# Mutating a nanobody against a phage-related protein

The target is a phage-related protein from Bacillota, possibly a single domain of it.

Target sequence: MNLPEVKEWLRIDGNDEDSTLDMLIGASQDFLRNSTGYEYEESNNLAKMYCLVLITDWYENRELIGEKPSDKIRLTIQSIATQLKYSYGGDD

Starting nanobody, numbered sequentially along the chain: QVQLQESGGGLVQAGGSLRLSCAASGRTSSIILMGWFRQAPGKEREFVAAILIRIALTYDADSVKGRFAISRDNAKNTVYLQMNSLKPEDTAVYYCAALALESSGGLRQLNEYWGQGTQVTVSS

Structure prediction before any mutation:
């Protein structure tokens, strides 16, 4: 997952937020590892979806970066994390 | 607001096929992800497949990979789950879900929406 891909996802033009978006990418991958035990790999589309949802939630609620997802997406994000954990996680 | 309506469930023999549909209505332009979940009796809800609306990315769970395929019809705001080579363990209520990035009062917020579910029963 790279900066241009996240910009396309969020429909962001320009470069003014590049450092914030880079931080969000890193934070999402850290949160993935901490919540599921799975280390991010570009080949795992579910991990990418998980990270993109987290990035979206935090981009809109910047005071919550690195925190658990908002309650309004809780069932969706928890189900994805559970699937990642059972399918791919558990090594750490 | 977004409303989701599933259809296409039913009873089918093992080895058979079904195609589920999920039609989205309401403020559908805000939808960024649609997907399918399932829940068998006594089990937790399982993520089955998803498609991102804004970029070309799909996911199918390992338990259904090669047998199920998610697709969408952008003109109808509808996603489909083609289910082939069905097994008794695929028996569950299948739920459509969507994530929408919605604006209200100048704030943007990511919200999840769920359909009511459609029963799929695979007999041996």
């Amino acid at each position: 997952m790279n900066l241009p891909e996240v910009k396309e996802w969020l429909r962001i033009d320009g470069n003014d937020e590049d450092s914030t978006l880079d931080m969000l990418i890193g934070a999402s991958q850290d949160f993935l590892r901490n919540s599921t035990g799975y280390e991010y790999e570009e080949s795992n589309n579910l991990a990418k979806m998980y990270c993109l949802v987290l990035i979206t939630d935090w981009y809109e609620n910047r005071e919550l970066i690195g925190e658990k997802p908002s309650d309004k997406i809780r069932l969706t994000i928890q189900s994805i994390a559970t699937q990642l954990k059972y399918s791919y996680g558990g090594d750490d | 607001q977004v409303q989701l309506q599933e259809s296409g469930g039913g009873l089918v023999q093992a080895g058979g096929s079904l195609r589920l549909s999920c039609a989205a209505s309401g403020r559908t332009s805000s939808i960024i992800l649609m997907g399918w979940f399932r829940q068998a009796p006594g089990k937790e809800r399982e993520f089955v497949a998803a498609i991102l609306i804004r970029i070309a990315l799909t996911y199918d769970a390992d338990s259904v990979k090669g047998r199920f395929a998610i697709s969408r019809d952008n003109a109808k705001n509808t996603v489909y789950l083609q289910m082939n080579s069905l097994k008794p363990e695929d028996t569950a209520v299948y739920y459509c879900a969507a994530l929408a990035l919605e604006s209200s009062g100048g704030l943007r917020q990511l919200n999840e929406y769920w359909g009511q579910g459609t029963q799929v029963t695979v007999s041996s």

Every structure and outcome here is a computed prediction, not a laboratory measurement.

1. With Leu52 to Tyr and Leu110 to Lys, the nanobody's predicted grip is far looser. Originally, Leu52 in CDR2 rests against target Trp9 and Met49, and Leu110 in CDR3 against target Thr56 and Ile73. The variant has no reliable pose, so crowding by tyrosine or burial of lysine's charge can only be suspected. The starting sequence remains the working design.

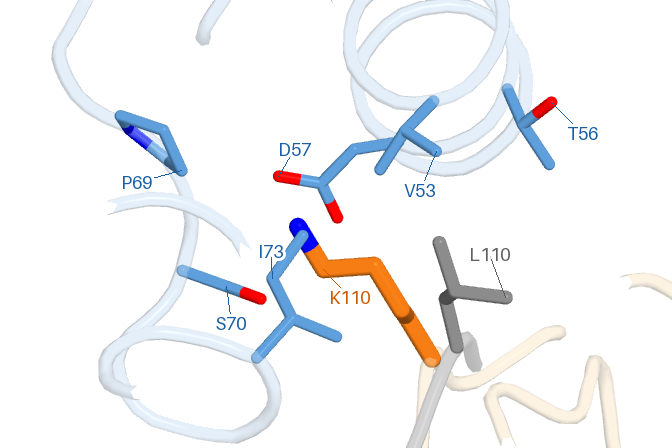
Leu110 to Lys, laid onto the earlier pose, with the old side chain gray, the new one orange, and target residues including Thr56 and Ile73 blue. The close-ups each come from a single predicted structure, whose polar contacts are dashed; the description keeps to bonds found in a majority of the models.

2. Once Leu107 to Lys and Asn111 to His are made in CDR3, binding is expected to increase. Leu107 has no lasting contact, whereas lysine hydrogen-bonds to target Asn61, and histidine settles against target Lys72, which asparagine only grazes. Hydrogen bonds also appear from the nanobody's Phe47 backbone to target Gln83 and from its Gln109 to target Ser70. Either mutation could be responsible, and both enter the working design.

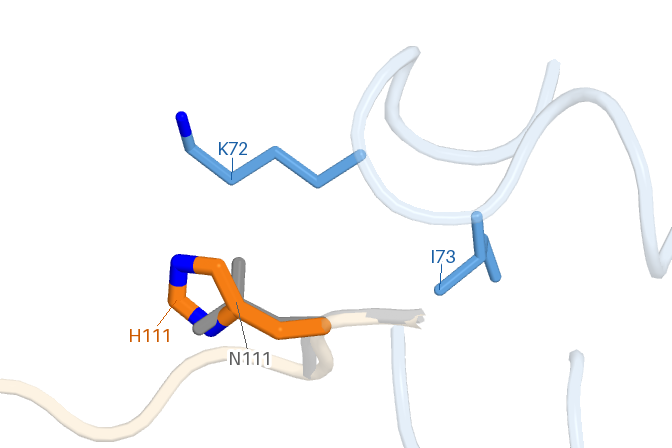
Asn111 to His, beside target Lys72 and Ile73.

3. Ile55 to Leu and Leu99 to Arg may make the nanobody a far weaker binder. Ile55 lies against target Glu8 and Trp9, and Leu99 against target Val53, Ile73 and Thr76. No dependable pose emerges, though a charged arginine seems ill suited to that largely nonpolar patch. Neither mutation is kept.

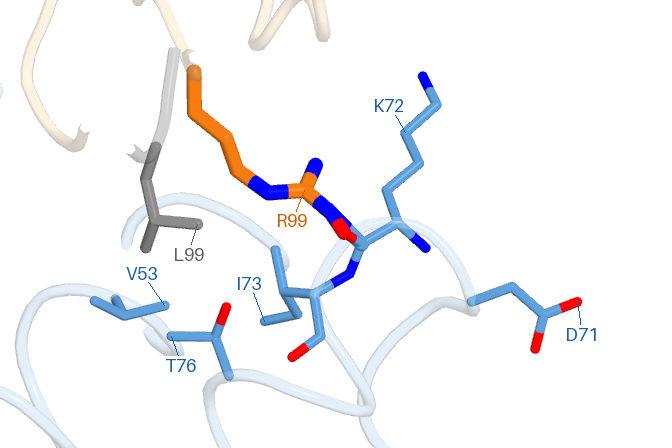
Leu99 to Arg, near target Val53, Ile73 and Thr76.

4. Leu99 to Ile with His111 to Asn loosens the predicted grip. Isoleucine keeps target Thr76 but loses Val53 and Ile73, while asparagine only brushes target Lys72 and Ile73. The hydrogen bonds gained in round 2 disappear too. This thinner interface may explain the decline, and the working design stands.

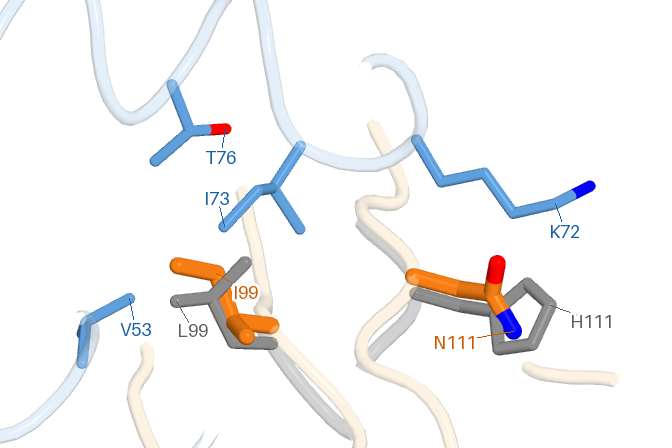
Leu99 to Ile and His111 to Asn, with target Val53, Lys72, Ile73 and Thr76.

5. After Ile32 to Tyr, Leu52 to Tyr and Leu110 to His, binding is expected to fall sharply. Ile32 in CDR1 shares target Trp9 with Leu52, while Leu110 covers target Thr56 and Ile73. Rings may fit poorly where these aliphatic side chains sit, but there is no trustworthy pose to check. All are discarded.

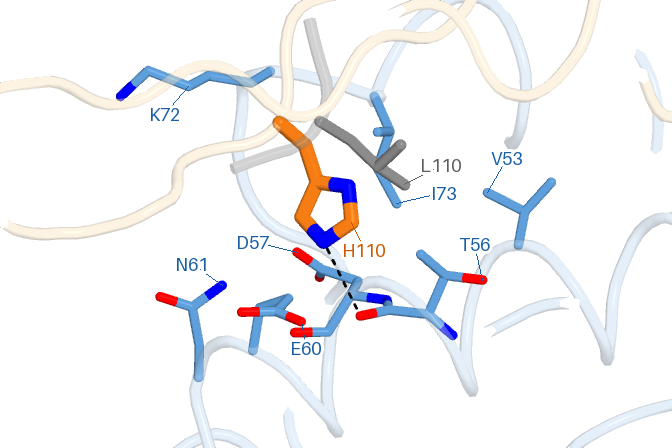
Leu110 to His, among target Thr56, Asp57 and Ile73.

6. Leu52 to Asn and Leu101 to Glu may leave the nanobody binding much more weakly. Asparagine retains target Trp9 but gives up Met49, and glutamate hardly reaches target Thr56, which Leu101 leans on. Lost nonpolar contact is a plausible cause, as is repulsion from nearby target Glu60. The working design is unchanged.

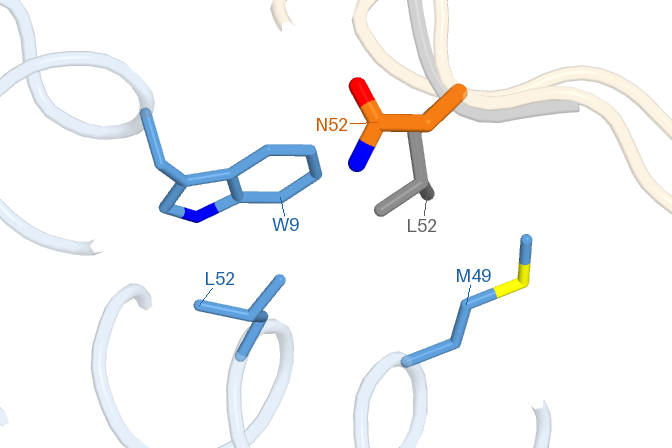
Leu52 to Asn, with the target's Trp9, Met49 and its own Leu52.

7. Ile32 to Leu, Glu102 to Asp and His111 to Asn together tighten the predicted grip. Leucine meets target Trp9 as isoleucine does, and neither acid at CDR3 position 102 holds a steady contact. Asparagine again only grazes target Lys72, and the nanobody's Phe47 loses its backbone hydrogen bond. The contacts do not explain the gain. All three mutations enter the working design.

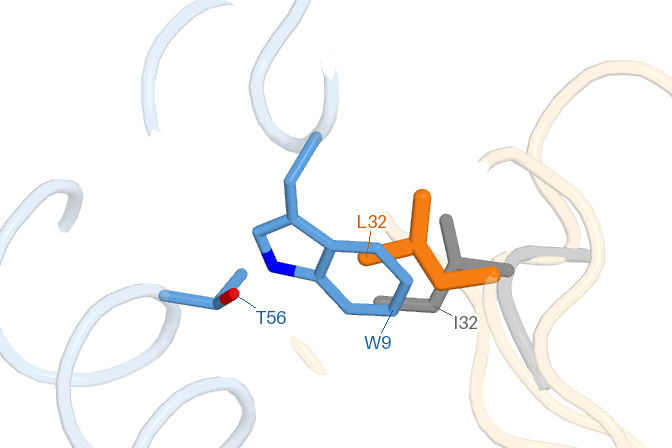
Ile32 to Leu, beside target Trp9 and Thr56.

8. With Arg54 to Trp and Thr58 to Phe in CDR2, binding is expected to decrease greatly. Arg54 lies against target Trp9 and Arg11 and hydrogen-bonds to the Trp9 backbone, while Thr58's backbone bonds to target Asn45. The variant adopts a different pose, with tryptophan against target Leu84 and Tyr88 and phenylalanine making no steady contact. The old bonds may help position the loop, and the working design retains them.

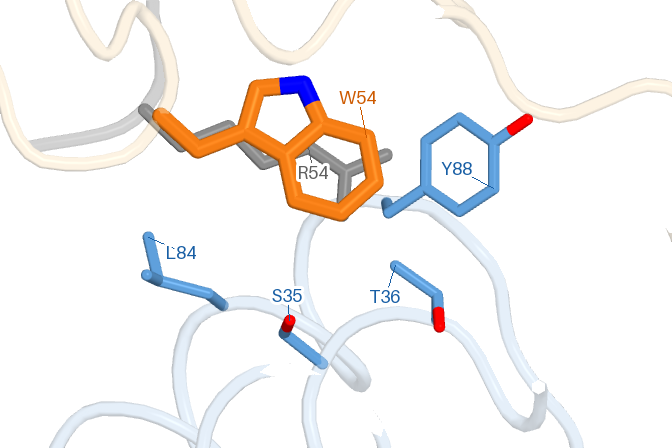
Arg54 to Trp, with the old binder laid onto the new pose, near target Leu84 and Tyr88.

9. Leu52 to Val, Lys107 to His and Leu110 to Ile may render the nanobody much less potent at binding. Valine keeps target Trp9 and Met49, histidine only skims target Glu60 and Asn61, and isoleucine adds target Asp57 to Thr56 and Ile73. However, the nanobody's Arg54 and Ile55 both lose target Trp9. The shorter valine may shift CDR2, at a cost that new CDR1 contacts do not repay. None is kept.

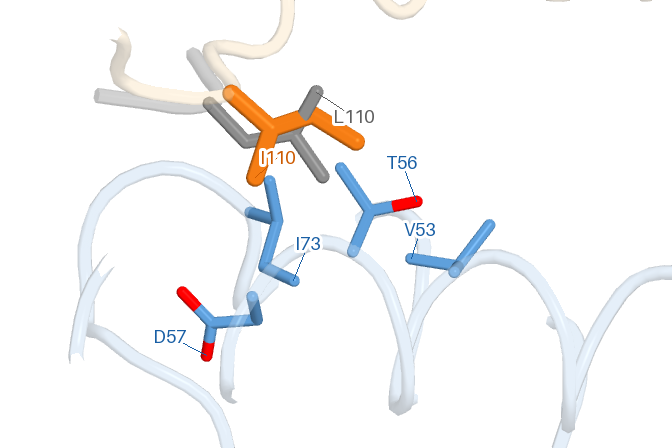
Leu110 to Ile, with target Thr56, Asp57 and Ile73.

10. Met34 to Val with Leu99 to Ile gives a tighter predicted grip. Neither residue at CDR1 position 34 steadily touches the target. Unlike in round 4, Ile99 keeps target Val53, Ile73 and Thr76, so its fit seems to depend on the surrounding sequence. The nanobody's Tyr59 also gains a hydrogen bond to target Tyr88, and its Phe47 rests on target Gln83, although its Gln109 loses target Ser70. Credit cannot be divided, and both mutations join the working design.

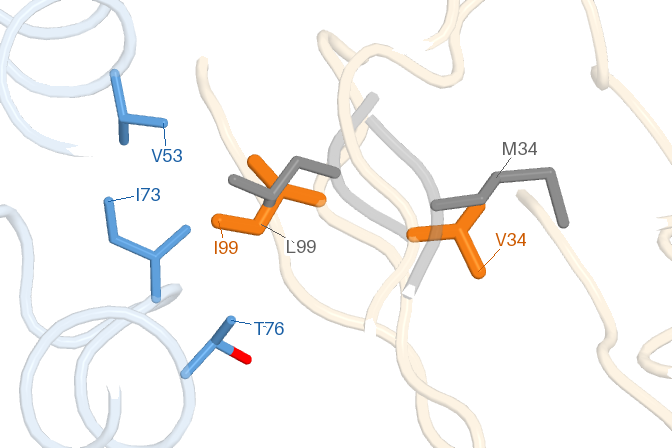
Leu99 to Ile, made together with Met34 to Val, with target Val53, Ile73 and Thr76.

11. Once Leu32 to Ile, Ile55 to Val and Glu112 to Asp are made, binding is expected to drop steeply. Position 32 still meets target Trp9, but valine loses target Glu8 and Trp9. In CDR3, aspartate keeps the hydrogen bonds to target Lys72 and Thr76, yet loses glutamate's bond to the target Leu75 backbone and its packing against Lys72 and Leu75. Both shortened side chains appear to lack reach. The working design stays.

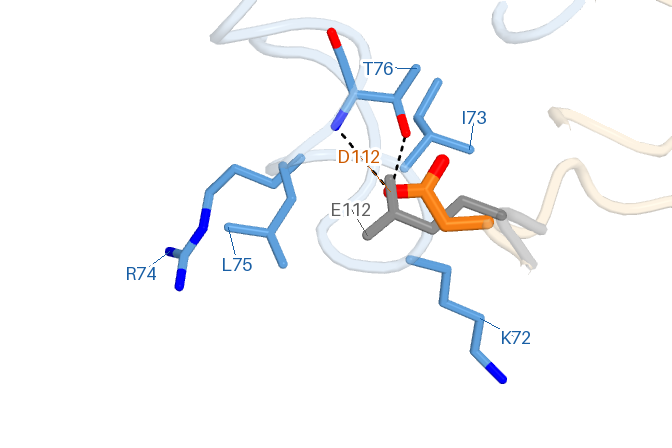
Glu112 to Asp, beside the target stretch from Lys72 to Thr76.

12. Leu101 to Phe and Arg108 to Ile may weaken binding considerably. Both CDR3 positions still touch target Glu60, and phenylalanine adds target Thr56, but isoleucine cannot replace arginine's salt bridge to Glu60. The nanobody's Tyr59 also loses its bond to target Tyr88. These polar losses probably outweigh the extra packing, and the pair is dropped.

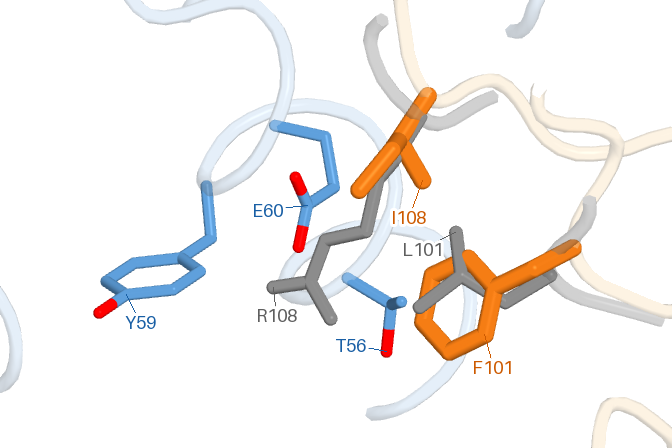
Arg108 to Ile and Leu101 to Phe, with the target's Thr56, Tyr59 and Glu60.

13. With Arg54 to Asp and Glu112 to Asp, the predicted grip is far looser. Asp54 turns a like-charge encounter with target Arg11 into a salt bridge, but gives up arginine's packing and hydrogen bond with target Trp9. Asp112 again misses target Leu75. The attractive charge pair apparently cannot offset these losses, so neither mutation stays.

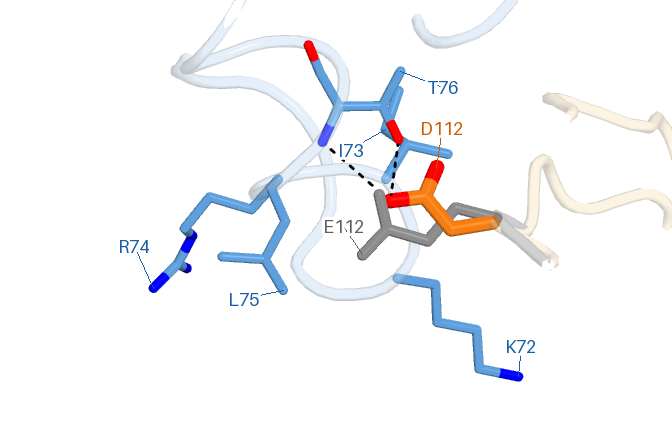
Glu112 to Asp, with target Lys72, Leu75 and Thr76.

14. After Lys107 to Ser and Glu112 to Ile, binding is expected to decrease markedly. Lys107 by now only grazes target Asn61, whereas Glu112 hydrogen-bonds to target Leu75 and Thr76, which an isoleucine side chain cannot do. That makes position 112 the likelier cause, though no reliable pose is available. The working design holds.

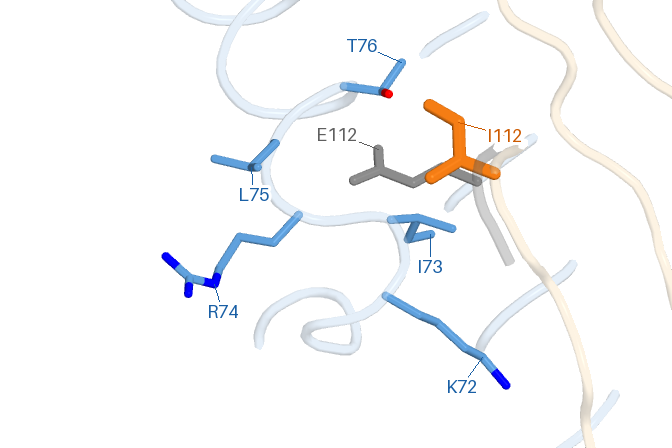
Glu112 to Ile, near target Ile73, Leu75 and Thr76.

15. Ile51 to Tyr and Leu110 to Trp may make the nanobody far less able to bind. Ile51 in CDR2 scarcely meets target Met49, while Leu110 nestles against target Thr56, Asp57 and Ile73. Either ring could cause crowding, but the variant's placement is too uncertain to tell. Both are set aside.

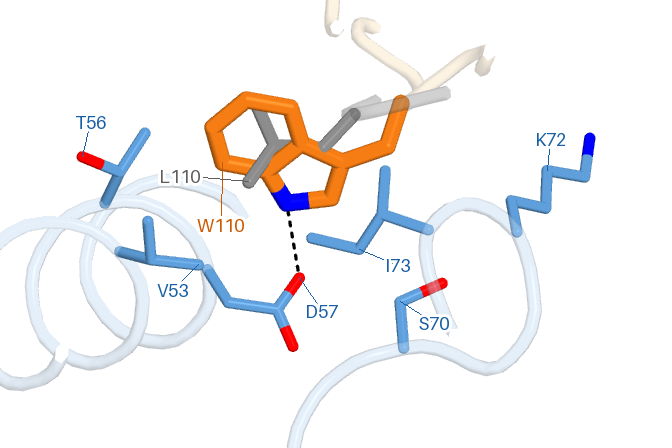
Leu110 to Trp, among target Thr56, Asp57 and Ile73.

16. Leu32 to Ile with Glu112 to Thr greatly loosens the predicted grip. Isoleucine keeps target Trp9 and adds Thr56. Threonine hydrogen-bonds only to target Lys72, losing glutamate's contacts with target Ile73, Leu75 and Thr76, and the nanobody's Ile99 slips off target Val53. A short polar side chain again seems insufficient, and neither mutation is kept.

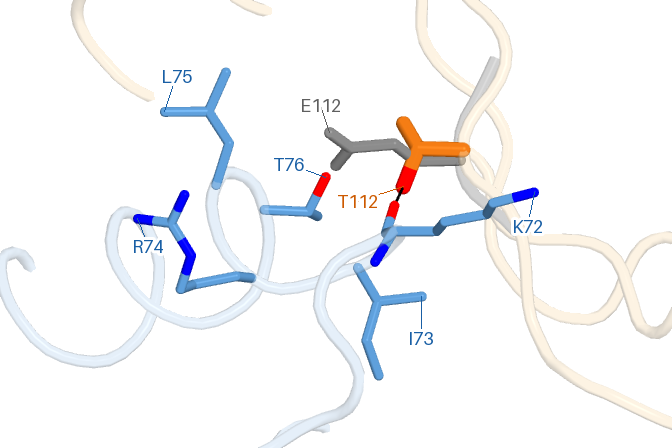
Glu112 to Thr, alongside target Lys72, Leu75 and Thr76.

The best design overall comes from round 10. It carries Ile32 to Leu, Met34 to Val, Leu99 to Ile, Glu102 to Asp and Leu107 to Lys. Its interface is confidently modelled, and it is predicted to bind far better than the starting nanobody.

Final sequence: QVQLQESGGGLVQAGGSLRLSCAASGRTSSILLVGWFRQAPGKEREFVAAILIRIALTYDADSVKGRFAISRDNAKNTVYLQMNSLKPEDTAVYYCAAIALDSSGGKRQLNEYWGQGTQVTVSS

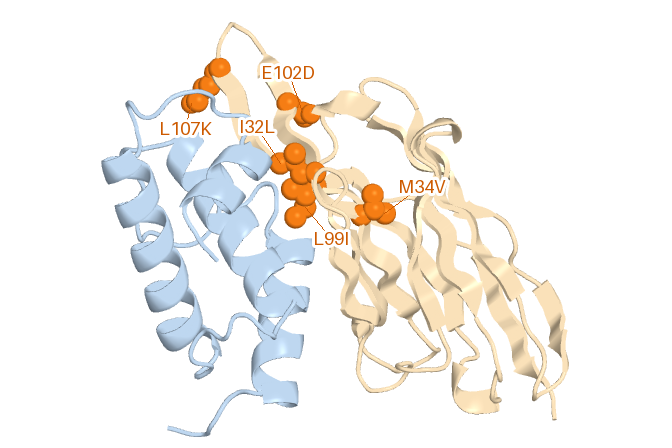
The whole final complex, with the target pale blue, the nanobody pale orange, and side chains that differ from the start as orange spheres.

Since mutations always come in groups, preferences at single positions are inferences. The predictions favor aliphatic side chains at nanobody positions 32, 52 and 55 around target Trp9, and at 99 and 110 against target Ile73 and its neighbors, with leucine at 101. The nanobody's Phe47, Leu57 and Tyr59, never mutated here, extend the interface over target Leu46, Met49 and Ile80.

They also favor long polar side chains at particular nanobody positions: Arg54 for the target Trp9 backbone, Arg108 for target Glu60, and Glu112 for the backbone of target Leu75 and Thr76. The changes to avoid are rings or charges in place of the aliphatic contacts, and shorter side chains at nanobody positions 52, 55 and 112.